Biochemist: An aspartate flanked by two arginines marks a surface loop of our target, ribosomal RNA small subunit methyltransferase G from Eubacteriales.

The target sequence is MERLGAAVEERIVVKALERAGIKVSPETVNRTVLFIDHLIDVNKTVNLTTITDDKMIGTRHLQDSWMLCPHIPDRSTLIDIGSGAGFPGLALKIVRPDLDVTLLDSVRKKTDFLDSAIERLGLSHVRAIHGRAEELGRDLLYRDRFGVAVARAVTALPALLELSLPLVKPGGLLIAMKGQDDETTGLDYALKQLKGRLEKIIKYELPDTDYTRSLVIIKKLLPTPSRYPRRMAAIRKNPL

The starting minibinder, 77 residues long, is MESEDDEDDKEIYMEIYETATTIYEVLQKLLEIVVEEEEKNGGSKKTEKLKKILKKYFKIIYKLFDFLDEFEEFLEE

In silico complex, binder last:
């Protein structure tokens, strides 16, 4: 039975999947609609996202997240750093059930939402963790454990690299999502110190914007030196 | 320092790095096996002891990588 009054129409979800080059299935579409319905409902009382228009959800949340899919190896262990409302990490899990996903956020209300979304969608091999990236990067159960780290670049790339690369196993990837490409300059020092290498920058456009979106893909070459990550105050004051 | 001596130093450095990387990968696989055993059969004194032993070896290998990083900087001068 088709849902009436859903927060996002199935056609918007289908279009986002097609634009991202992902095979459309009823299961994926239904889980996405349920996810967005739950998100918009909880967003009424918890500020999870400012984007509530269904077309913008389709492009700026769904399609933007799903553009990562071809760059994530099969059966990766993935951490989404600063997952927020579940973008990109939970959106990726919906279309890539083969992934083992950890959704990290330092805000309890956001991880509570992520827990409820996981349960409501009936997802397995995914969990939300309330925690700080620099603390997990020092924890031997998490350090160097993820095949892929993903993040929306909400901070300057050198700081994001230091927060993320200690969590990525050697040979693994960091995929940073950014809206402007001027942040890709001046990274040589940070990459050398954190044992990463810029592999490629992938650019694409979203239908509802004039902006170029970018995926900055960094390969982790060797274990990050044990002095990293530094405490957050140091990272903010003196980024690499 | 002679050119041949520099190449020998770089070769030794690379051998140590490759060996350390191999040991590190084995330690990671062993930890994964222990964690999977713990998840399937529950925690035990054996699995907790094994995790503590592995964490000690991880600390050693990380110090080795830190030393090799400093050695690389010395070689690059």

How do they meet?

Structural biologist: Two binder helices lie against mostly loops, including that aspartate, D144. Residues we number 100 or above are the target's; the rest are the binder's. All structures and binding outcomes here are computed, not measured. Each mutant is compared with the template, the best design so far.

Biochemist: How does D66→V affect recognition of the target?

Structural biologist: Predicted recognition suffers. D66, on the second helix, hydrogen-bonds to target S226, including its backbone. Valine's side chain cannot do that, which may be why the mutant finds no reliable placement. D66 stays.

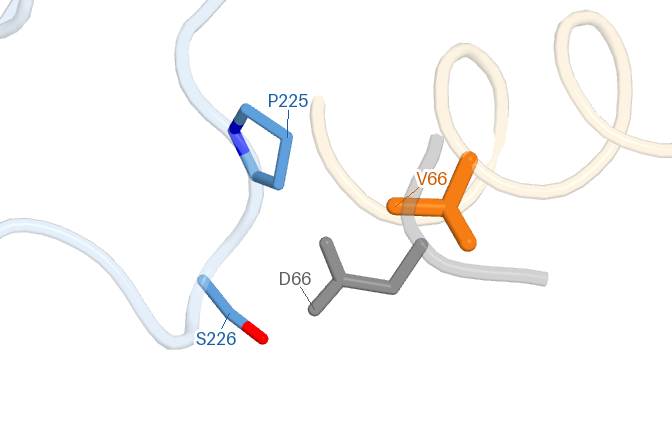
D66→V near target P225 and S226, with the old side chain gray, the new one orange and target residues blue. Dashes in these pictures mark polar contacts in a single prediction; the discussion ignores those that don't recur across predictions.

Biochemist: Characterise the outcome of Y24→F with Q28→N.

Structural biologist: Improved binding is predicted. On the first helix, F24 gives up tyrosine's hydrogen bond to D144 but still rests against D144, P170 and P223, so the hydroxyl seems dispensable. N28 only grazes D144, and binder K59 gains contact with L140. Neither replacement can be credited alone; both enter the template.

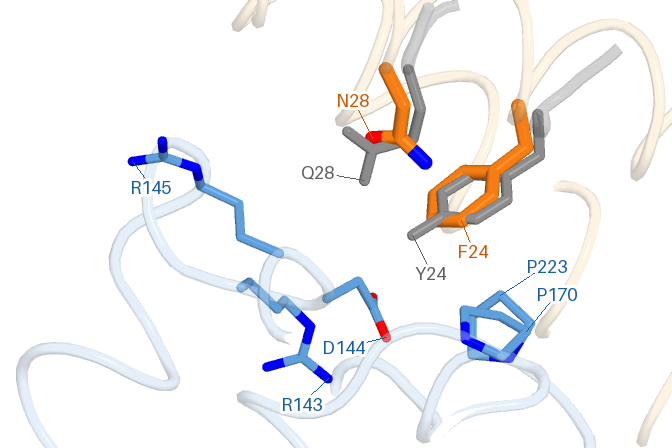
Y24→F and Q28→N with target R143, D144, R145, P170 and P223.

Biochemist: Is K55→F predicted to bind more strongly?

Structural biologist: Yes, it appears to. In the template, this second-helix lysine touches L141, whereas phenylalanine covers both L140 and L141. A nonpolar ring plausibly suits two leucines better than a charged chain does. F55 is kept.

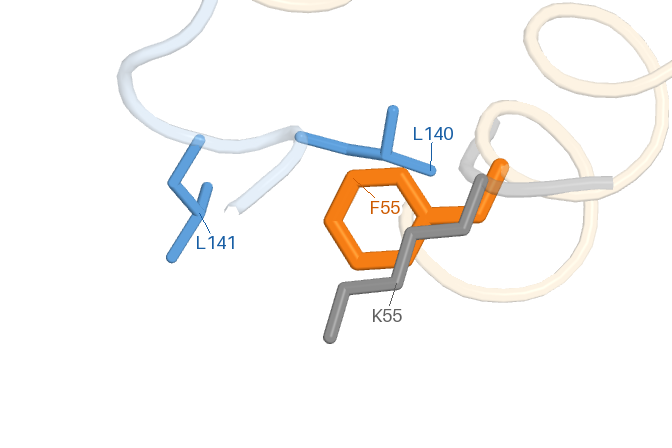
K55→F beside target L140 and L141.

Biochemist: What's the verdict on F55→Y with F65→Y?

Structural biologist: Unfavourable, with weaker predicted binding. Y55 holds L140 but loses L141, while Y65, further along that helix, still meets P223. New contacts from binder F58 to R145 and E76 to K192 don't compensate. Either hydroxyl might be unwelcome against a nonpolar surface, and both phenylalanines stay.

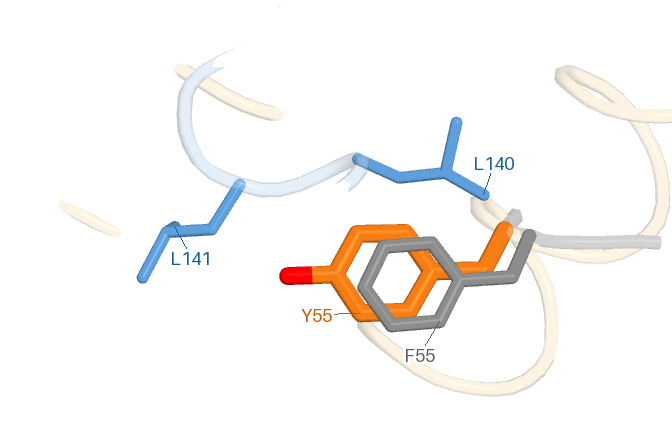
F55→Y beside target L140 and L141.

Biochemist: What happens to binding with D69→Y?

Structural biologist: It likely goes up. D69, late in the second helix, forms a salt bridge with K195. Tyrosine lies against K195, L222 and P225 and hydrogen-bonds to the P223 backbone, while N28 gains a bond to the D144 backbone. That broader fit seems to outweigh the lost charge pair, and Y69 joins the template.

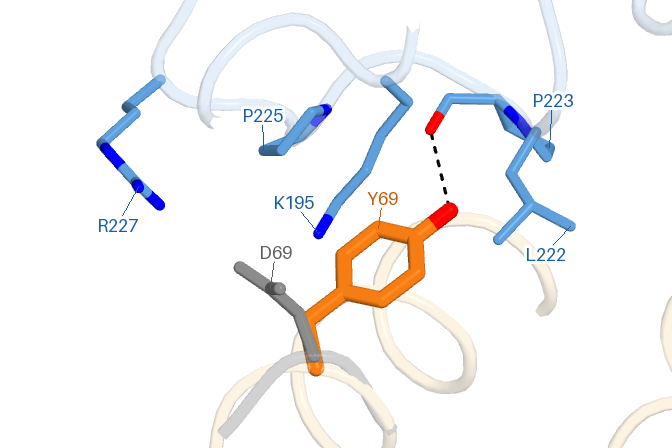
D69→Y among target K195, L222, P223, P225 and R227.

Biochemist: Might F65→M with D66→I be expected to bind more poorly?

Structural biologist: Yes, much poorer binding is expected, and no dependable pose emerges. The ring on P223 and the hydrogen bonds to S226 go together, so the blame can't be divided, though the result echoes valine at 66. Neither is adopted.

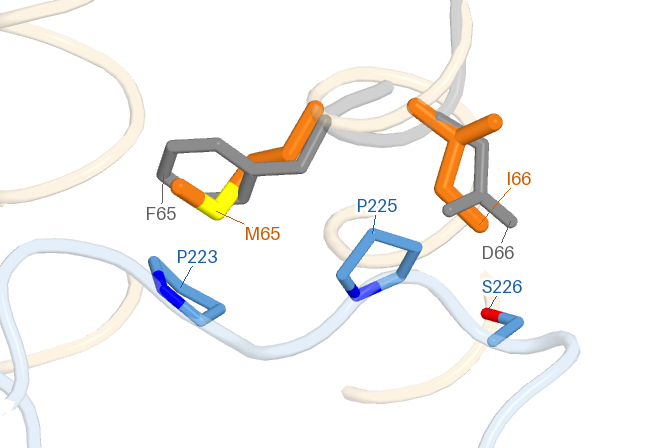
F65→M and D66→I laid onto the earlier design's pose, near target P223, P225 and S226.

Biochemist: Could you help me understand the effect of E39→W on recognition?

Structural biologist: It looks essentially the same in the prediction. Glutamate and tryptophan alike only brush R127 from the end of the first helix, so the extra bulk apparently finds little to grip. E39 remains.

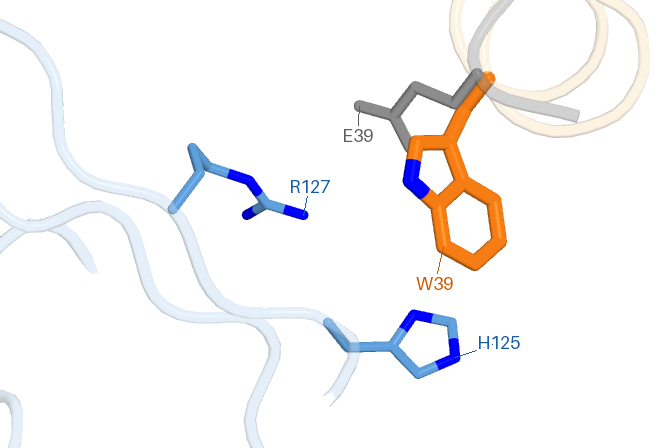
E39→W near target H125 and R127.

Biochemist: How would you characterise F55→L?

Structural biologist: Predicted binding is unchanged. Leucine reaches both L140 and L141, as phenylalanine does, suggesting that this patch needs nonpolar coverage more than aromaticity. The template keeps F55.

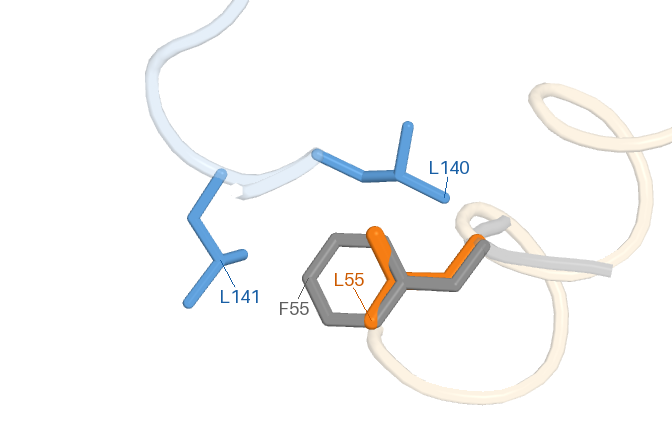
F55→L beside target L140 and L141.

Biochemist: Is L31→Q with K59→P predicted to bind more strongly?

Structural biologist: No, it appears to bind more weakly. On the first helix, L31 leans on R145; glutamine instead hydrogen-bonds to the backbone of L140 and L141. P59 still touches L140, but N28 loses its bond to D144 and D66 sits less snugly on S226. Proline may distort the second helix, though its effect isn't isolated. Both are dropped.

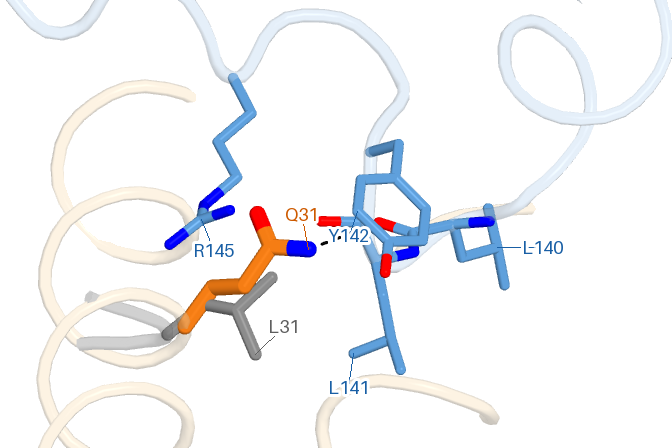
L31→Q near target L140, L141, Y142 and R145.

Biochemist: And the verdict on E25→N with I60→E?

Structural biologist: Favourable: modelled binding improves. Neither original residue has a lasting target contact. N25, on the first helix, just skims P170, and E60, on the second, remains clear of the target. Binder T21 settles against P170, while E39 comes near the like-charged D100. These contacts don't readily explain the gain, but both replacements are carried forward.

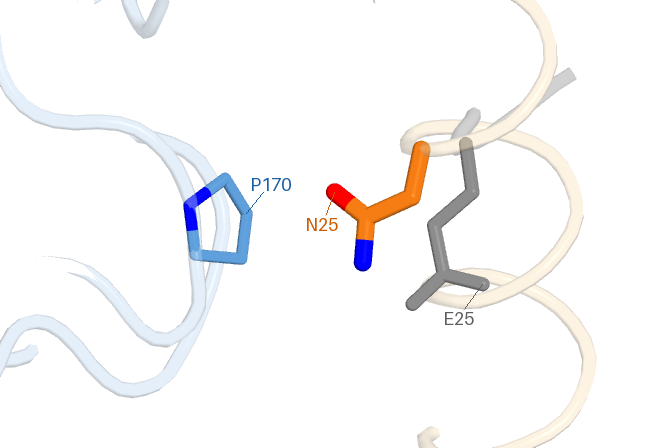
E25→N near target P170.

Biochemist: What happens with E32→T and E73→N?

Structural biologist: Binding likely stays put. On the first helix, T32 trades a glancing contact with K169 for a hydrogen bond to R145, and position 73 has no persistent contact either way. The new bond may merely replace one to water. The template stands.

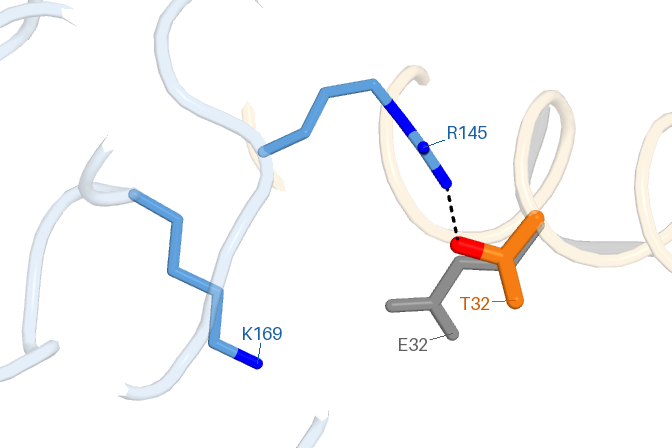
E32→T near target R145 and K169.

Biochemist: Might T21→L with L50→A bind more poorly?

Structural biologist: No; predicted binding is similar. T21, on the first helix, touches P170, and leucine adds P223. Position 50 stays off the interface, and binder E76 pairs with K192. The extra contacts bring no net gain, so neither replacement is kept.

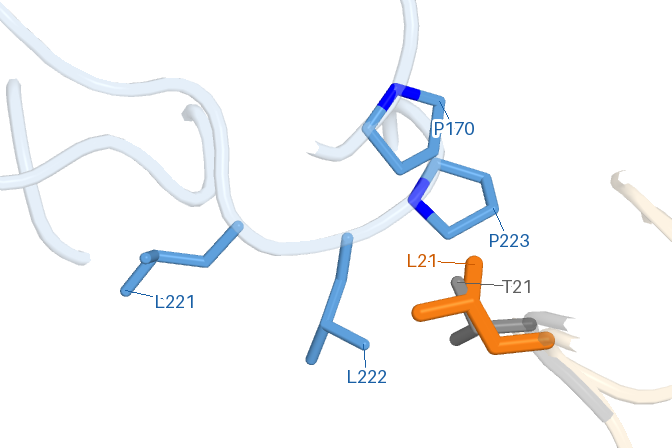
T21→L near target P170, L221, L222 and P223.

Biochemist: I wonder how F58→Y with F65→D affects recognition.

Structural biologist: It suffers badly in the model, with no convincing placement. F58, on the second helix, has only a faint contact with L140, while F65 rests on P223. Aspartate is a poor partner for a proline ring, but Y58 may contribute too. Both phenylalanines remain.

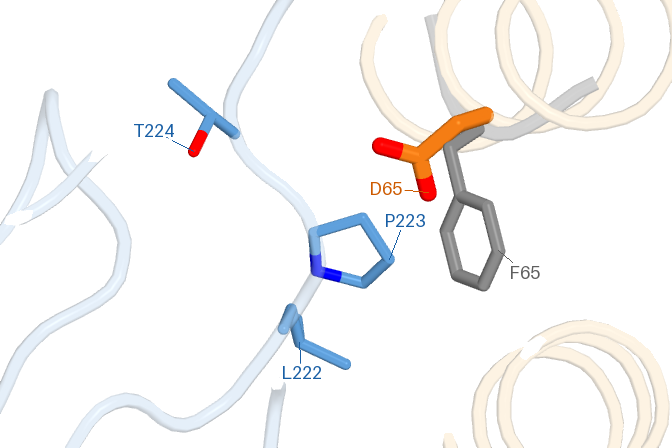
F65→D laid onto the earlier design's pose, near target L222, P223 and T224.

Biochemist: Characterise the outcome of F58→G.

Structural biologist: Severely impaired binding is predicted. Either residue scarcely reaches L140, yet T21 loses P170 and N28 loses its bond to D144. Since those changes are on the other helix, I infer that F58 supports the binder's shape; glycine removes its bulk and also favours helix unwinding. F58 stays.

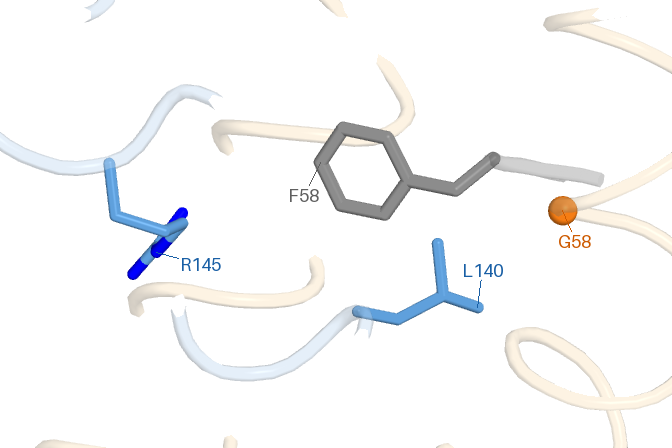
F58→G near target L140 and R145.

Biochemist: Is T21→L alone predicted to bind more strongly?

Structural biologist: No, it appears comparable. Leucine again adds P223 to threonine's contact with P170, without benefit. That suggests L50→A was not masking a gain earlier. T21 is retained.

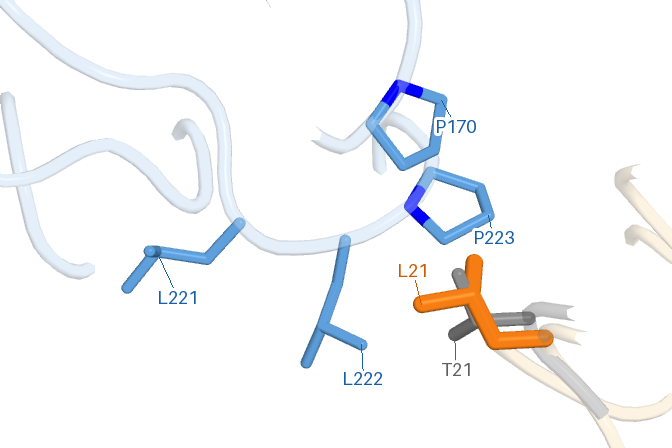
T21→L with target P170, L221, L222 and P223.

Biochemist: What's the verdict on Y69→D?

Structural biologist: Unfavourable; the model gives weaker binding. Aspartate restores the salt bridge with K195 but gives up the packing on K195, L222 and P225 and the bond to the P223 backbone. The comparison favours tyrosine in both directions, so Y69 stays.

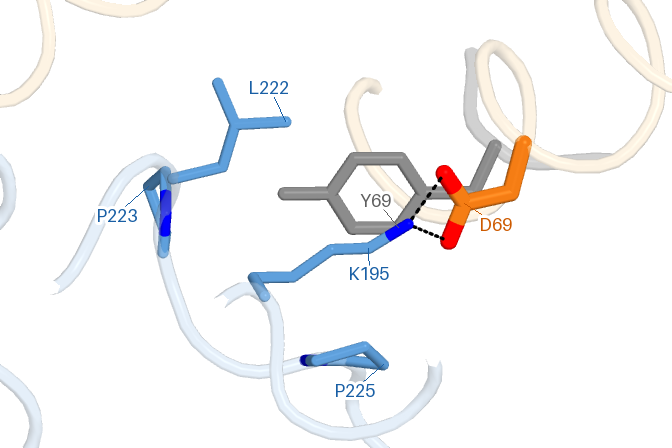
Y69→D among target K195, L222, P223 and P225.

Biochemist: What happens to binding with F55→W and F58→E?

Structural biologist: It likely falls sharply. W55 still covers L140 and L141, and E58 gains a salt bridge with R145. Meanwhile E39 loses a salt bridge that it makes with R127 in this template, and moves away from D100. Given the glycine result, I suspect the loss of F58, although tryptophan isn't tested alone. Neither is adopted.

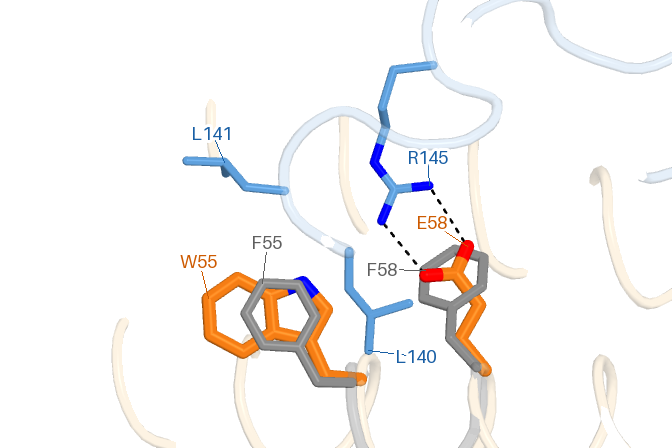
F55→W and F58→E near target L140, L141 and R145.

Biochemist: Which design is best overall?

Structural biologist: The one carrying Y24→F, E25→N, Q28→N, K55→F, I60→E and D69→Y. It is predicted to bind far better than the start, with a confidently modelled interface.

Its sequence is MESEDDEDDKEIYMEIYETATTIFNVLNKLLEIVVEEEEKNGGSKKTEKLKKILFKYFKEIYKLFDFLYEFEEFLEE

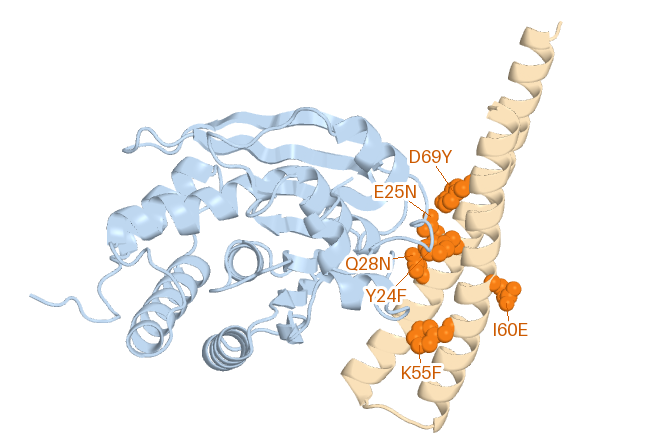
The whole final complex, with the target pale blue, the binder pale orange and side chains that differ from the start as orange spheres.

Biochemist: So what does this target want from a binder?

Structural biologist: The predictions favour nonpolar coverage of its loop leucines and prolines, edged with hydrogen bonds. That means phenylalanine or leucine at 55 against L140 and L141, and tyrosine at 69 across K195, L222 and P225, bonding to the P223 backbone. The best design also sets F24 against P170 and P223, and F65 against P223; every mutant replacing F65 fares worse, though each carries a second change. Aspartate at 66 supplies hydrogen bonds to S226, and N28 bonds to the D144 backbone. Y62 on D144 and Y17 on L222 are present at both start and finish, but are never varied.

The predictions also favour keeping F58, despite its slight contact with the target. They argue against valine or isoleucine at 66, glycine at 58, probably proline at 59, and trading a well-seated ring for a salt bridge. Extra bulk at 21 or 39 brings no predicted gain.